Antibody mutations against a helical face of a GYD domain protein

The binder, an antibody Fv, covered a mostly helical face of a GYD domain superfamily protein. Lysines, arginines and glutamates crowded this surface, with a few hydrophobic side chains among them. All structures and outcomes here are computational predictions, not experimental measurements.

Target sequence: MGTYVILSTLTDEGRKTIKEKPSRILEVNKELEKMGVKVKEQYALLGPYDFVSIVDAKDNETIMKMSVELGSRGSVQLLTLAGLPVADFVKKIK

Starting antibody: VH: EVQLVESGGGLVQPGGSLRLSCEASEINSSNIYMNWVRQAPGKGLEWVSIILSFDFTDYADSVKGRFTISRDNSKNTMYLQMNSLRAEDTAVYYCARHPYLTGFNFWGQGTLVTVSS VL: QSVLTQPPSVSAAPGQKVTISCSGSSSNIGALLISWYQQLPGTAPKLLIYDDDNRPSGIPDRFSGSKSGTSATLGITGLQTGDEADYYCGTLFTDDDAGVFGGGTKLTVL

Predicted structure:
Amino acid sequence: MGTYVILSTLTDEGRKTIKEKPSRILEVNKELEKMGVKVKEQYALLGPYDFVSIVDAKDNETIMKMSVELGSRGSVQLLTLAGLPVADFVKKIK
Amino acid sequence: EVQLVESGGGLVQPGGSLRLSCEASEINSSNIYMNWVRQAPGKGLEWVSIILSFDFTDYADSVKGRFTISRDNSKNTMYLQMNSLRAEDTAVYYCARHPYLTGFNFWGQGTLVTVSS
Amino acid sequence: QSVLTQPPSVSAAPGQKVTISCSGSSSNIGALLISWYQQLPGTAPKLLIYDDDNRPSGIPDRFSGSKSGTSATLGITGLQTGDEADYYCGTLFTDDDAGVFGGGTKLTVL
């Protein structure tokens, strides 16, 4: 089980969808859980990215499959960072 | 136009097995999630199972461990393998699909499964 | 047992308006997009409304959907005898399931 940080940028089509039906974001989060990607925290952002999501998934392959599926929709582009909770990182480095 | 055709229903004894098929005619099914939804005689609709992209699957609690959804994309066919059948599994079984953005927009005609002695 | 609650039946005369309710919780109706299905006697269900209030192509505008708080509503105006059917609300991708339906409402046109 790994932790990932996903920075999302909406496309023009994604922005139209969110403007009309913002609940789609929450529906997609539930869909992602069926693909093995559990959204732990999520924030809407100002700046070069539109959302940040902290997620757990079994492995990189699960994240890659989710990224292909979401990216193929034309609504969002994802930048994904593999991560470790800081408390766990401190334990590992000691 | 999308057309979904179920087959494989019939009469089976409790504890038996049955495999349902759902054939989609002449569609490009990229980004399409296929489902089984059932309806017991005189009752409402009950979601049974979904198969997503990359063969991610999920099941209603009432069928977990007994039913297995699968598909063969080269044949445009989805399957439901039903094992350890019980009387309460008696229903018309529909295949239904939705794109990730829409509700169940296409349904087959249904196939009847009867589980009785 | 359904987490989405519908009245078992409603009735109205031809030409009149009827509404069918679908009640739930903040975690389903309040957070998710609602669809409505018509099932004519002896046939498969048909999608009437998706995303709370959108009609698919081919669905007449006398069918409408709305949502407020934890309740969704299907409105049918200009009732016809051919509207006599079972109606189901539903949602996709809940916490537990990849699909949930209400218990259904039988519409009788008197």
């Amino acid at each position: 089980m790994g932790t990932y940080v996903i920075l999302s940028t909406l496309t023009d089509e994604g922005r139209k969808t969110i403007k009309e039906k913002p609940s789609r974001i929450l529906e997609v989060n539930k869909e992602l859980e069926k693909m093995g990607v559990k959204v732990k925290e999520q924030y809407a952002l100002l700046g070069p990215y539109d959302f940040v999501s902290i997620v757990d998934a079994k492995d990189n392959e699960t994240i890659m499959k989710m990224s292909v599926e979401l990216g193929s929709r034309g609504s969002v582009q994802l930048l994904t960072l593999a991560g470790l909770p800081v408390a766990d990182f401190v334990k590992k480095i000691k | 136009e999308v057309q979904l055709v179920e087959s494989g229903g019939g009469l089976v004894q409790p504890g038996g097995s049955l495999r349902l098929s759902c054939e989609a005619s002449e569609i490009n099914s990229s980004n399409i999630y296929m489902n089984w939804v059932r309806q017991a005689p005189g009752k409402g609709l009950e979601w049974v199972s979904i198969i997503l992209s990359f063969d991610f699957t999920d099941y209603a609690d009432s069928v977990k461990g007994r039913f297995t959804i699968s598909r063969d994309n080269s044949k445009n066919t989805m399957y439901l393998q039903m094992n350890s059948l019980r009387a309460e599994d008696t229903a018309v079984y529909y295949c239904a699909r939705h794109p990730y953005l829409t509700g169940f927009n296409f349904w087959g005609q249904g196939t009847l499964v009867t589980v009785s002695s | 047992q359904s987490v989405l609650t519908q009245p078992p039946s409603v009735s109205a005369a031809p030409g009149q308006k009827v509404t069918i309710s679908c009640s739930g919780s903040s975690s389903n109706i309040g957070a998710l997009l609602i669809s409505w299905y018509q099932q004519l006697p002896g046939t498969a269900p048909k999608l009437l409304i998706y995303d709370d209030d959108n009609r698919p192509s081919g669905i007449p505008d006398r069918f409408s959907g709305s949502k407020s708080g934890t309740s969704a509503t299907l409105g049918i105006t200009g009732l016809q005898t051919g509207d006599e059917a079972d109606y189901y609300c539903g949602t996709l991708f809940t916490d537990d399931d990849a699909g949930v339906f209400g218990g259904g409402t039988k519409l009788t046109v008197l």

Numbering runs sequentially along each chain. At the start, the heavy chain lay mainly over target E31, K34, M35 and the stretch from K65 to R73, while the light chain spanned target K21 to K34. Each mutant was made from, and compared with, the best design so far, called the template.

The first mutant combined heavy-chain L52M with light-chain A31Q. The leucine had rested against target K34 and M35, and the alanine had only grazed target S23 and L26. The pair ranked higher and became the template. Methionine kept the leucine's partners and glutamine settled against target L26, although heavy-chain N31 lost its hydrogen bond to target S72. Glutamine's longer reach or methionine's flexibility may have improved the fit, but neither was tested alone.

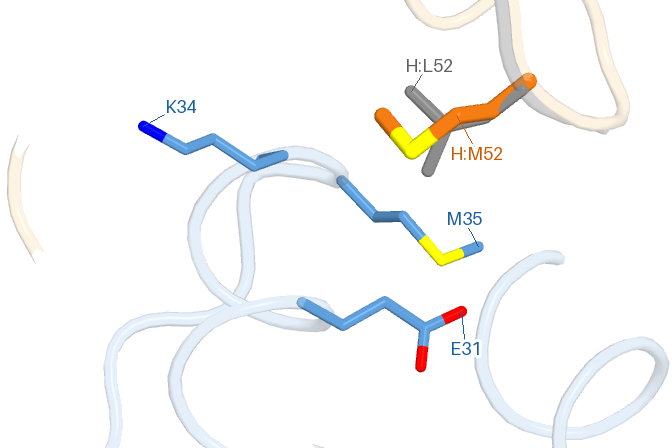
Heavy-chain L52M beside target E31, K34 and M35, with the old side chain gray, the new one orange and target residues blue. In every panel, a dashed line is a polar contact in that particular model; only those that persist from model to model count as bonds in the text.

Light-chain L92V shortened a leucine that just brushed target E27. By the model, this mutant was less likely to bind, and it was dropped. Valine brushed E27 too, while light-chain L32 gained contact with target K30 and light-chain L33 left target S23. The leucine may therefore have helped position the neighboring loop.

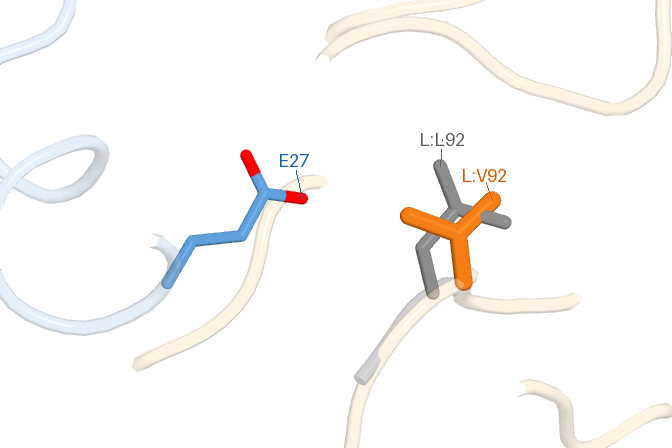
Light-chain L92V near target E27.

Light-chain D53E/D96E lengthened two acids, the first salt-bridged to target K21 and the second linked to target K34 by a backbone hydrogen bond. The result ranked lower. Both interactions survived, and heavy-chain N31 gained a hydrogen bond to target R73, but light-chain L33 again slipped off target S23. The contacts offered no clear explanation for the decline.

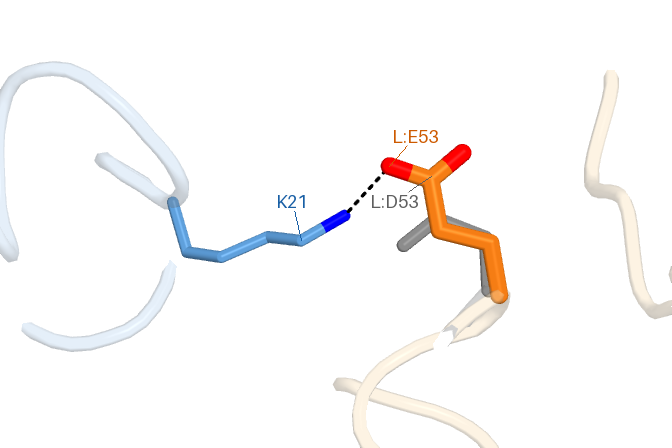
Light-chain D53E beside target K21.

Heavy-chain Y33N was paired with light-chain D51S. The tyrosine had hydrogen-bonded to target E31, E69 and R73, and the aspartate had a salt bridge to target R24 and a backbone hydrogen bond with K21. This mutant was expected to be a weaker binder. Asparagine hardly reached E31, and serine kept only the backbone bond. New hydrogen bonds from heavy-chain Y100 apparently could not compensate, though either mutation could have carried the cost.

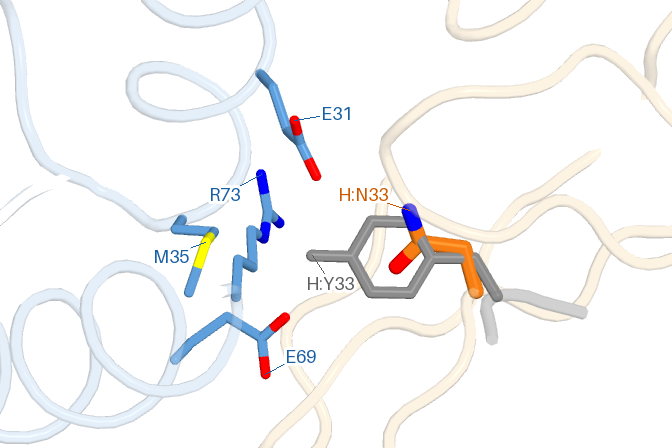
Heavy-chain Y33N among target E31, M35, E69 and R73.

In heavy-chain S30K/H98Q, the serine had made only glancing contact with target E69 and S72, and the histidine had no consistent partner. The model judged this mutant more likely to bind, and both mutations were carried forward. Lysine merely skimmed E69 and glutamine stayed off the target, so the contacts did not explain the gain. Loose attraction to the glutamate or a better-supported loop was possible.

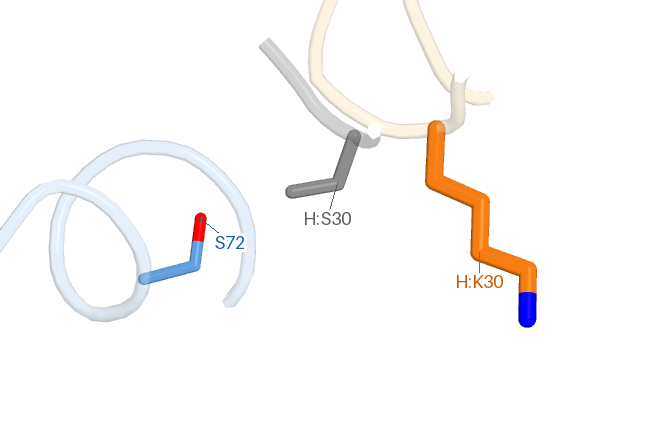
Heavy-chain S30K near target S72.

Light-chain N54D placed a negative charge where asparagine had lightly touched target K21. The ranking was about the same, and the template stayed. Aspartate did form a salt bridge with K21, but that lysine was already paired with light-chain D53, so another acid may have had little to add.

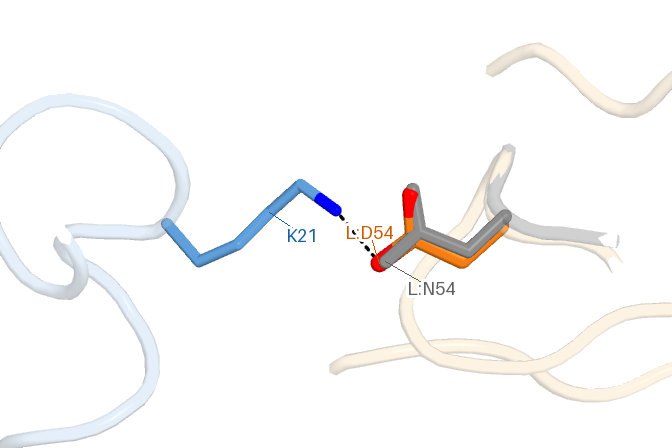
Light-chain N54D beside target K21.

Heavy-chain Y33W changed only the tyrosine that bonded to target E31, E69 and R73. It ranked far lower. Tryptophan still leaned on E31 but made none of the hydrogen bonds, and the antibody lost contacts with target M35 and S23. Considered alongside the asparagine mutant, this suggested that the site needed tyrosine's particular reach and its hydroxyl, which can both donate and accept hydrogen bonds.

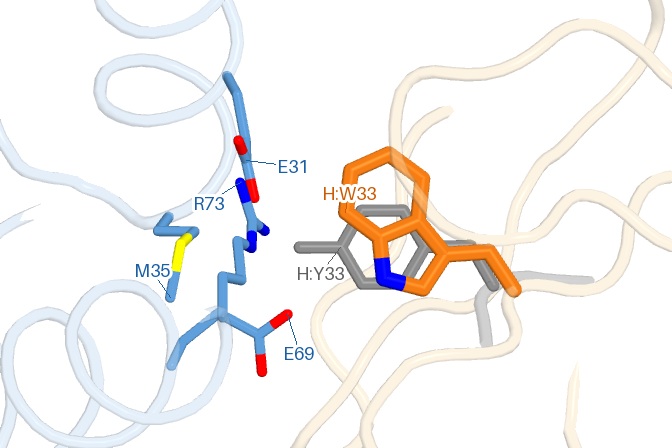
Heavy-chain Y33W among target E31, M35, E69 and R73.

Light-chain D51V put a hydrophobic side chain in place of the aspartate that engaged target K21 and R24. A weaker binder was predicted. Valine lay against K21 without the salt bridge or backbone hydrogen bond, and contacts with target S23 and M35 also disappeared. Serine and valine had both given up the pairing with R24, making negative charge the likely requirement here.

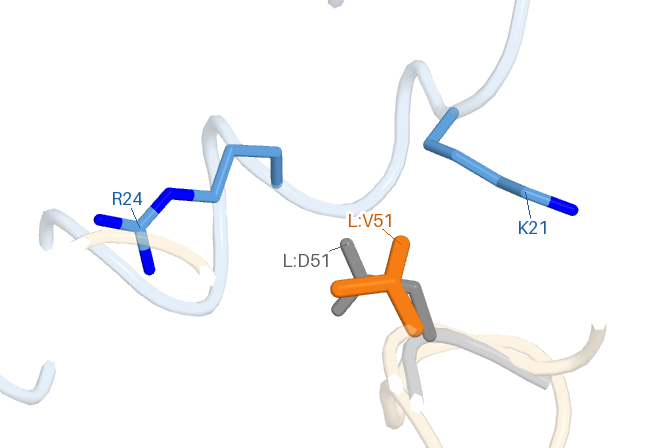
Light-chain D51V beside target K21 and R24.

Light-chain T94Y enlarged a threonine at the fringe of target K30 and K34. The predicted likelihood of binding hardly moved, and the mutation was not kept. Tyrosine found no lasting partner. Light-chain A98 gained contact with target K34 while light-chain D95 lost its salt bridge to target K30, changes that may have offset each other.

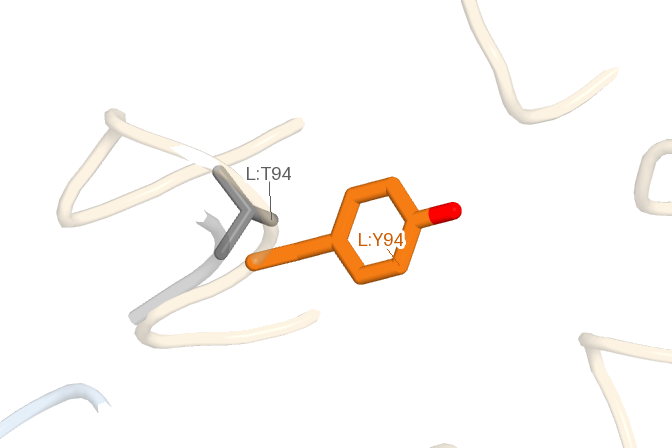
Light-chain T94Y, with no target residue close enough to draw.

Heavy-chain N31Y replaced an asparagine that, in this template, hydrogen-bonded to target S72. The mutant ranked about level and was set aside. The new ring did not engage the target, and heavy-chain Y33 lost its bond to target E69 as heavy-chain S53 moved against that glutamate. Neither lost bond seemed essential.

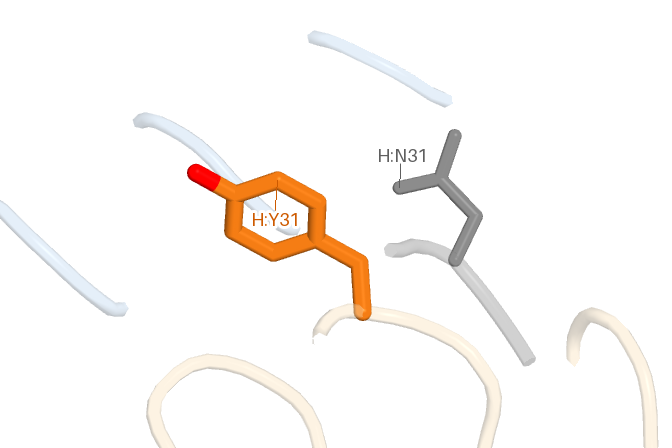
Heavy-chain N31Y, with the old binder laid onto the new pose and no target residue close enough to draw.

Heavy-chain L101P altered a leucine in the third heavy-chain binding loop that had lain against target R24. This mutant was expected to be a stronger binder and became the template. Proline scarcely touched R24, light-chain A98 gained contact with target K34, and heavy-chain Y33 gave up its bond to target E69. Because proline restricts the backbone, it may have steadied the loop in a useful shape, a benefit that direct contacts would not reveal.

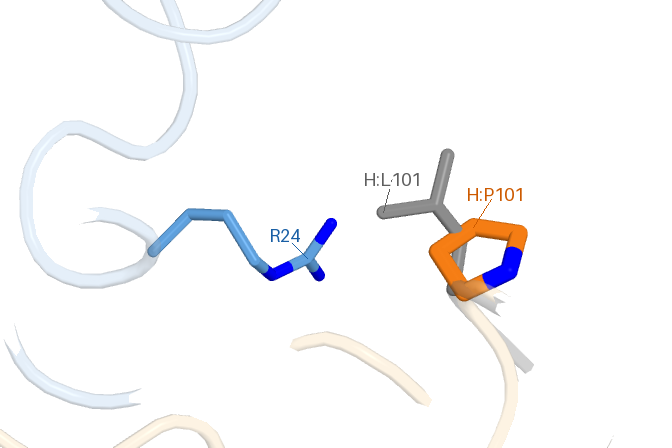
Heavy-chain L101P beside target R24.

Light-chain G30S/D96E changed a glycine with a backbone hydrogen bond to target S23 and an aspartate now only marginally touching target K34. The ranking was essentially unchanged, so the template remained. Serine preserved the S23 bond, and glutamate made a backbone hydrogen bond with K34. Such bonds can tolerate different side chains, which may explain the indifference.

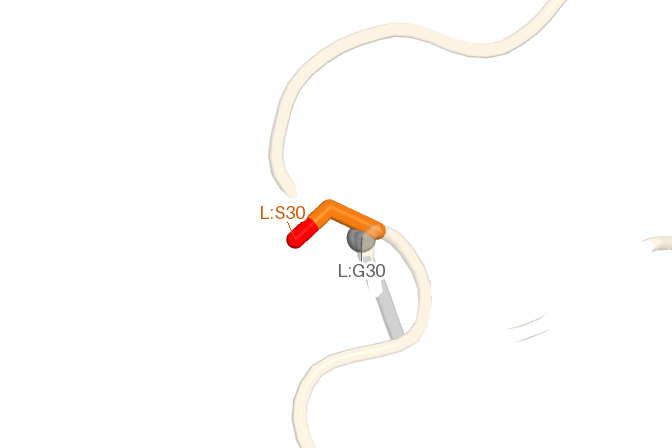
Light-chain G30S, with no target residue close enough to draw.

Light-chain F93D/D95Y swapped the places of an aromatic ring and an acid. The phenylalanine had lain across target E27, K30, E31 and K34, and the aspartate had formed a salt bridge with K30. By the model, binding became far less likely. The new aspartate took over the K30 bridge, while tyrosine touched K30 and E33 and bonded to the target backbone at E33 and K34. These additions probably could not replace the ring's broad coverage, and an acid near target E27 and E31 risked repulsion, though the mutations were not separated.

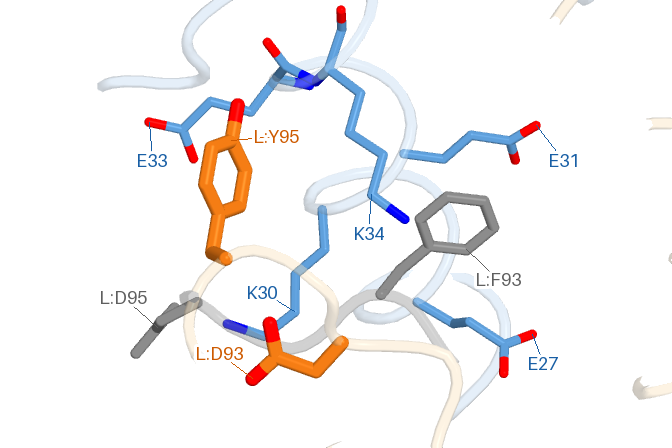
Light-chain F93D/D95Y among target E27, K30, E31, E33 and K34.

Heavy-chain Y100H came with light-chain L33T. The tyrosine had hydrogen-bonded to target R24 and rested on R73, while the leucine covered target K21, S23 and R24. Together they ranked lower. Histidine stayed against R73 and bonded to it, and threonine hydrogen-bonded to target E27 instead of covering the leucine's patch. Both positions thus let go of R24, a plausible shared cause despite the new polar contacts.

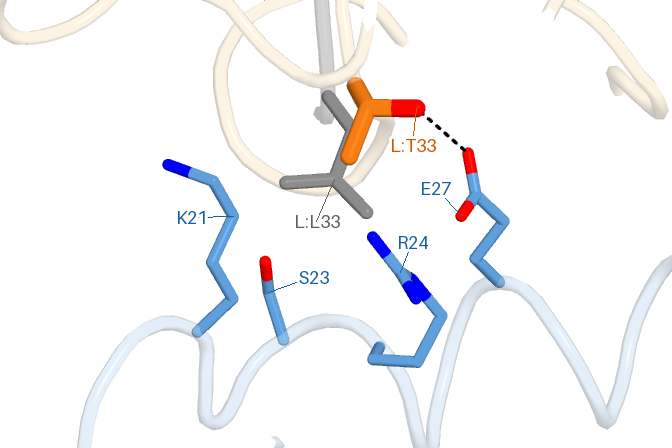
Light-chain L33T among target K21, S23, R24 and E27.

Light-chain D52Y/F93W enlarged an aspartate that grazed target K21 and the phenylalanine spanning target E27 to K34. The expectation was a weaker binder. Tyrosine lay against K21, but light-chain D51 lost its backbone bond there. Tryptophan retained target E27, E31 and K34 while missing K30. Either larger ring could have disturbed the fit.

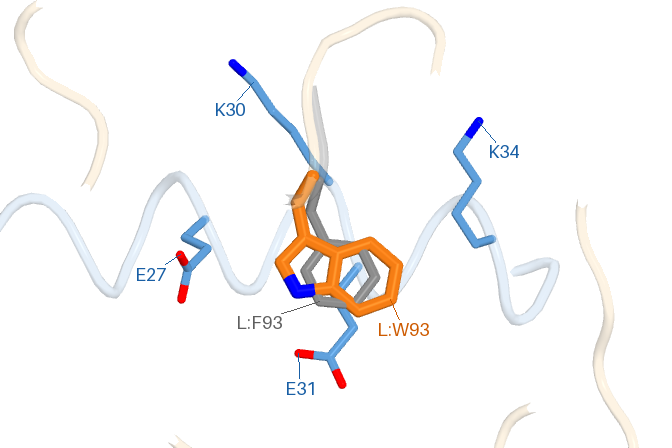
Light-chain F93W among target E27, K30, E31 and K34.

Heavy-chain Y100S removed the ring that lay on target R73 and the hydroxyl's long reach to target R24. This mutant ranked lower. Serine was left in faint contact with R73, and a restored bond from heavy-chain Y33 to target E69 did not make up the difference. Like histidine, serine was apparently too short to span both arginines.

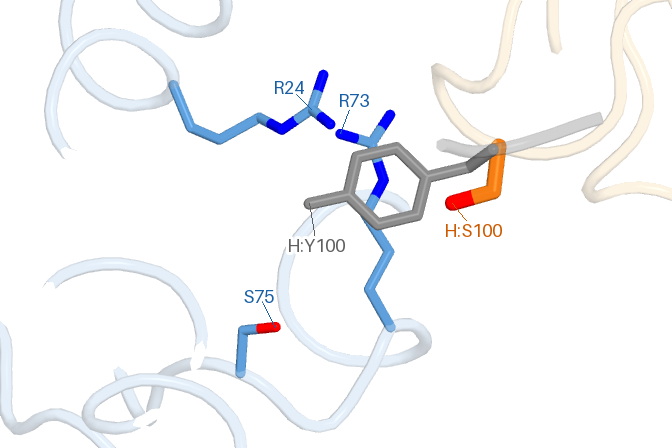
Heavy-chain Y100S near target R24, R73 and S75.

Heavy-chain Y100S was also combined with light-chain F93L, replacing both the tyrosine at target R24 and R73 and the phenylalanine across target E27, K30, E31 and K34. The model rated this mutant much less likely to bind. Serine now hydrogen-bonded to target E31 and R73, but leucine covered only E31 and K34. Since Y100S alone had cost less, losing the phenylalanine probably added to the damage.

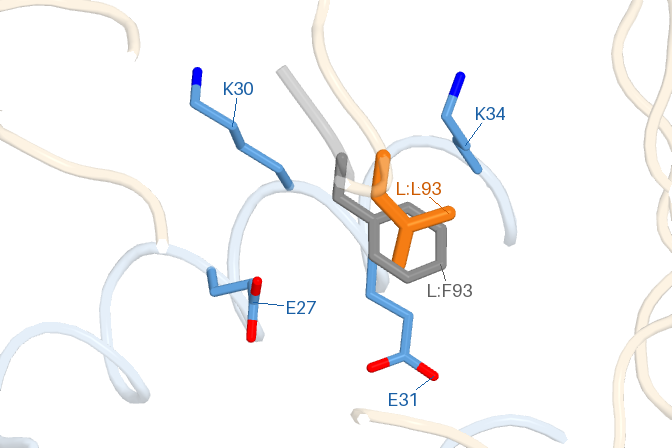
Light-chain F93L among target E27, K30, E31 and K34.

The best design overall was the template established by heavy-chain L101P, carrying heavy-chain S30K/L52M/H98Q/L101P and light-chain A31Q. It ranked far higher than the starting antibody, and its interface was predicted with confidence.

Final antibody: VH: EVQLVESGGGLVQPGGSLRLSCEASEINSKNIYMNWVRQAPGKGLEWVSIIMSFDFTDYADSVKGRFTISRDNSKNTMYLQMNSLRAEDTAVYYCARQPYPTGFNFWGQGTLVTVSS VL: QSVLTQPPSVSAAPGQKVTISCSGSSSNIGQLLISWYQQLPGTAPKLLIYDDDNRPSGIPDRFSGSKSGTSATLGITGLQTGDEADYYCGTLFTDDDAGVFGGGTKLTVL

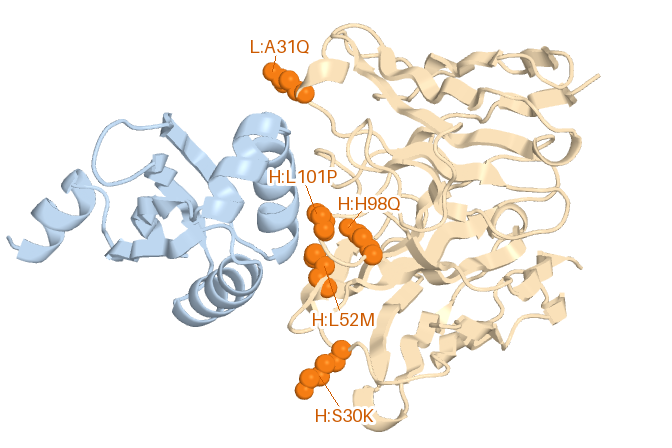
The whole final complex, with the target pale blue, the binder pale orange and side chains that differ from the start as orange spheres.

For this target, the predictions favored aromatic side chains of the right size laid across long charged residues. The clearest were heavy-chain Y33, bonding to target E31 and R73, heavy-chain Y100, spanning target R24 and R73, and light-chain F93, covering target E27, K30, E31 and K34. An acid at light-chain 51 was favored for pairing with target R24, with light-chain D53 and D95 meeting target K21 and K30. Light-chain L33 supplied hydrophobic cover near target S23 and R24. Heavy-chain F54, F56 and D58 held the region around target K34, M35, K65 and V68, although they were never varied.

The predicted gains came from around these anchors: proline at heavy-chain 101, and the paired mutations that placed methionine over target M35, glutamine against target L26, and lysine and glutamine at heavy-chain 30 and 98. The predictions argued against shrinking or enlarging the key rings, removing the acid facing target R24, or shortening light-chain L92. Extra salt bridges and bulky residues at the rim offered little, and new hydrogen bonds did not make up for a lost aromatic anchor.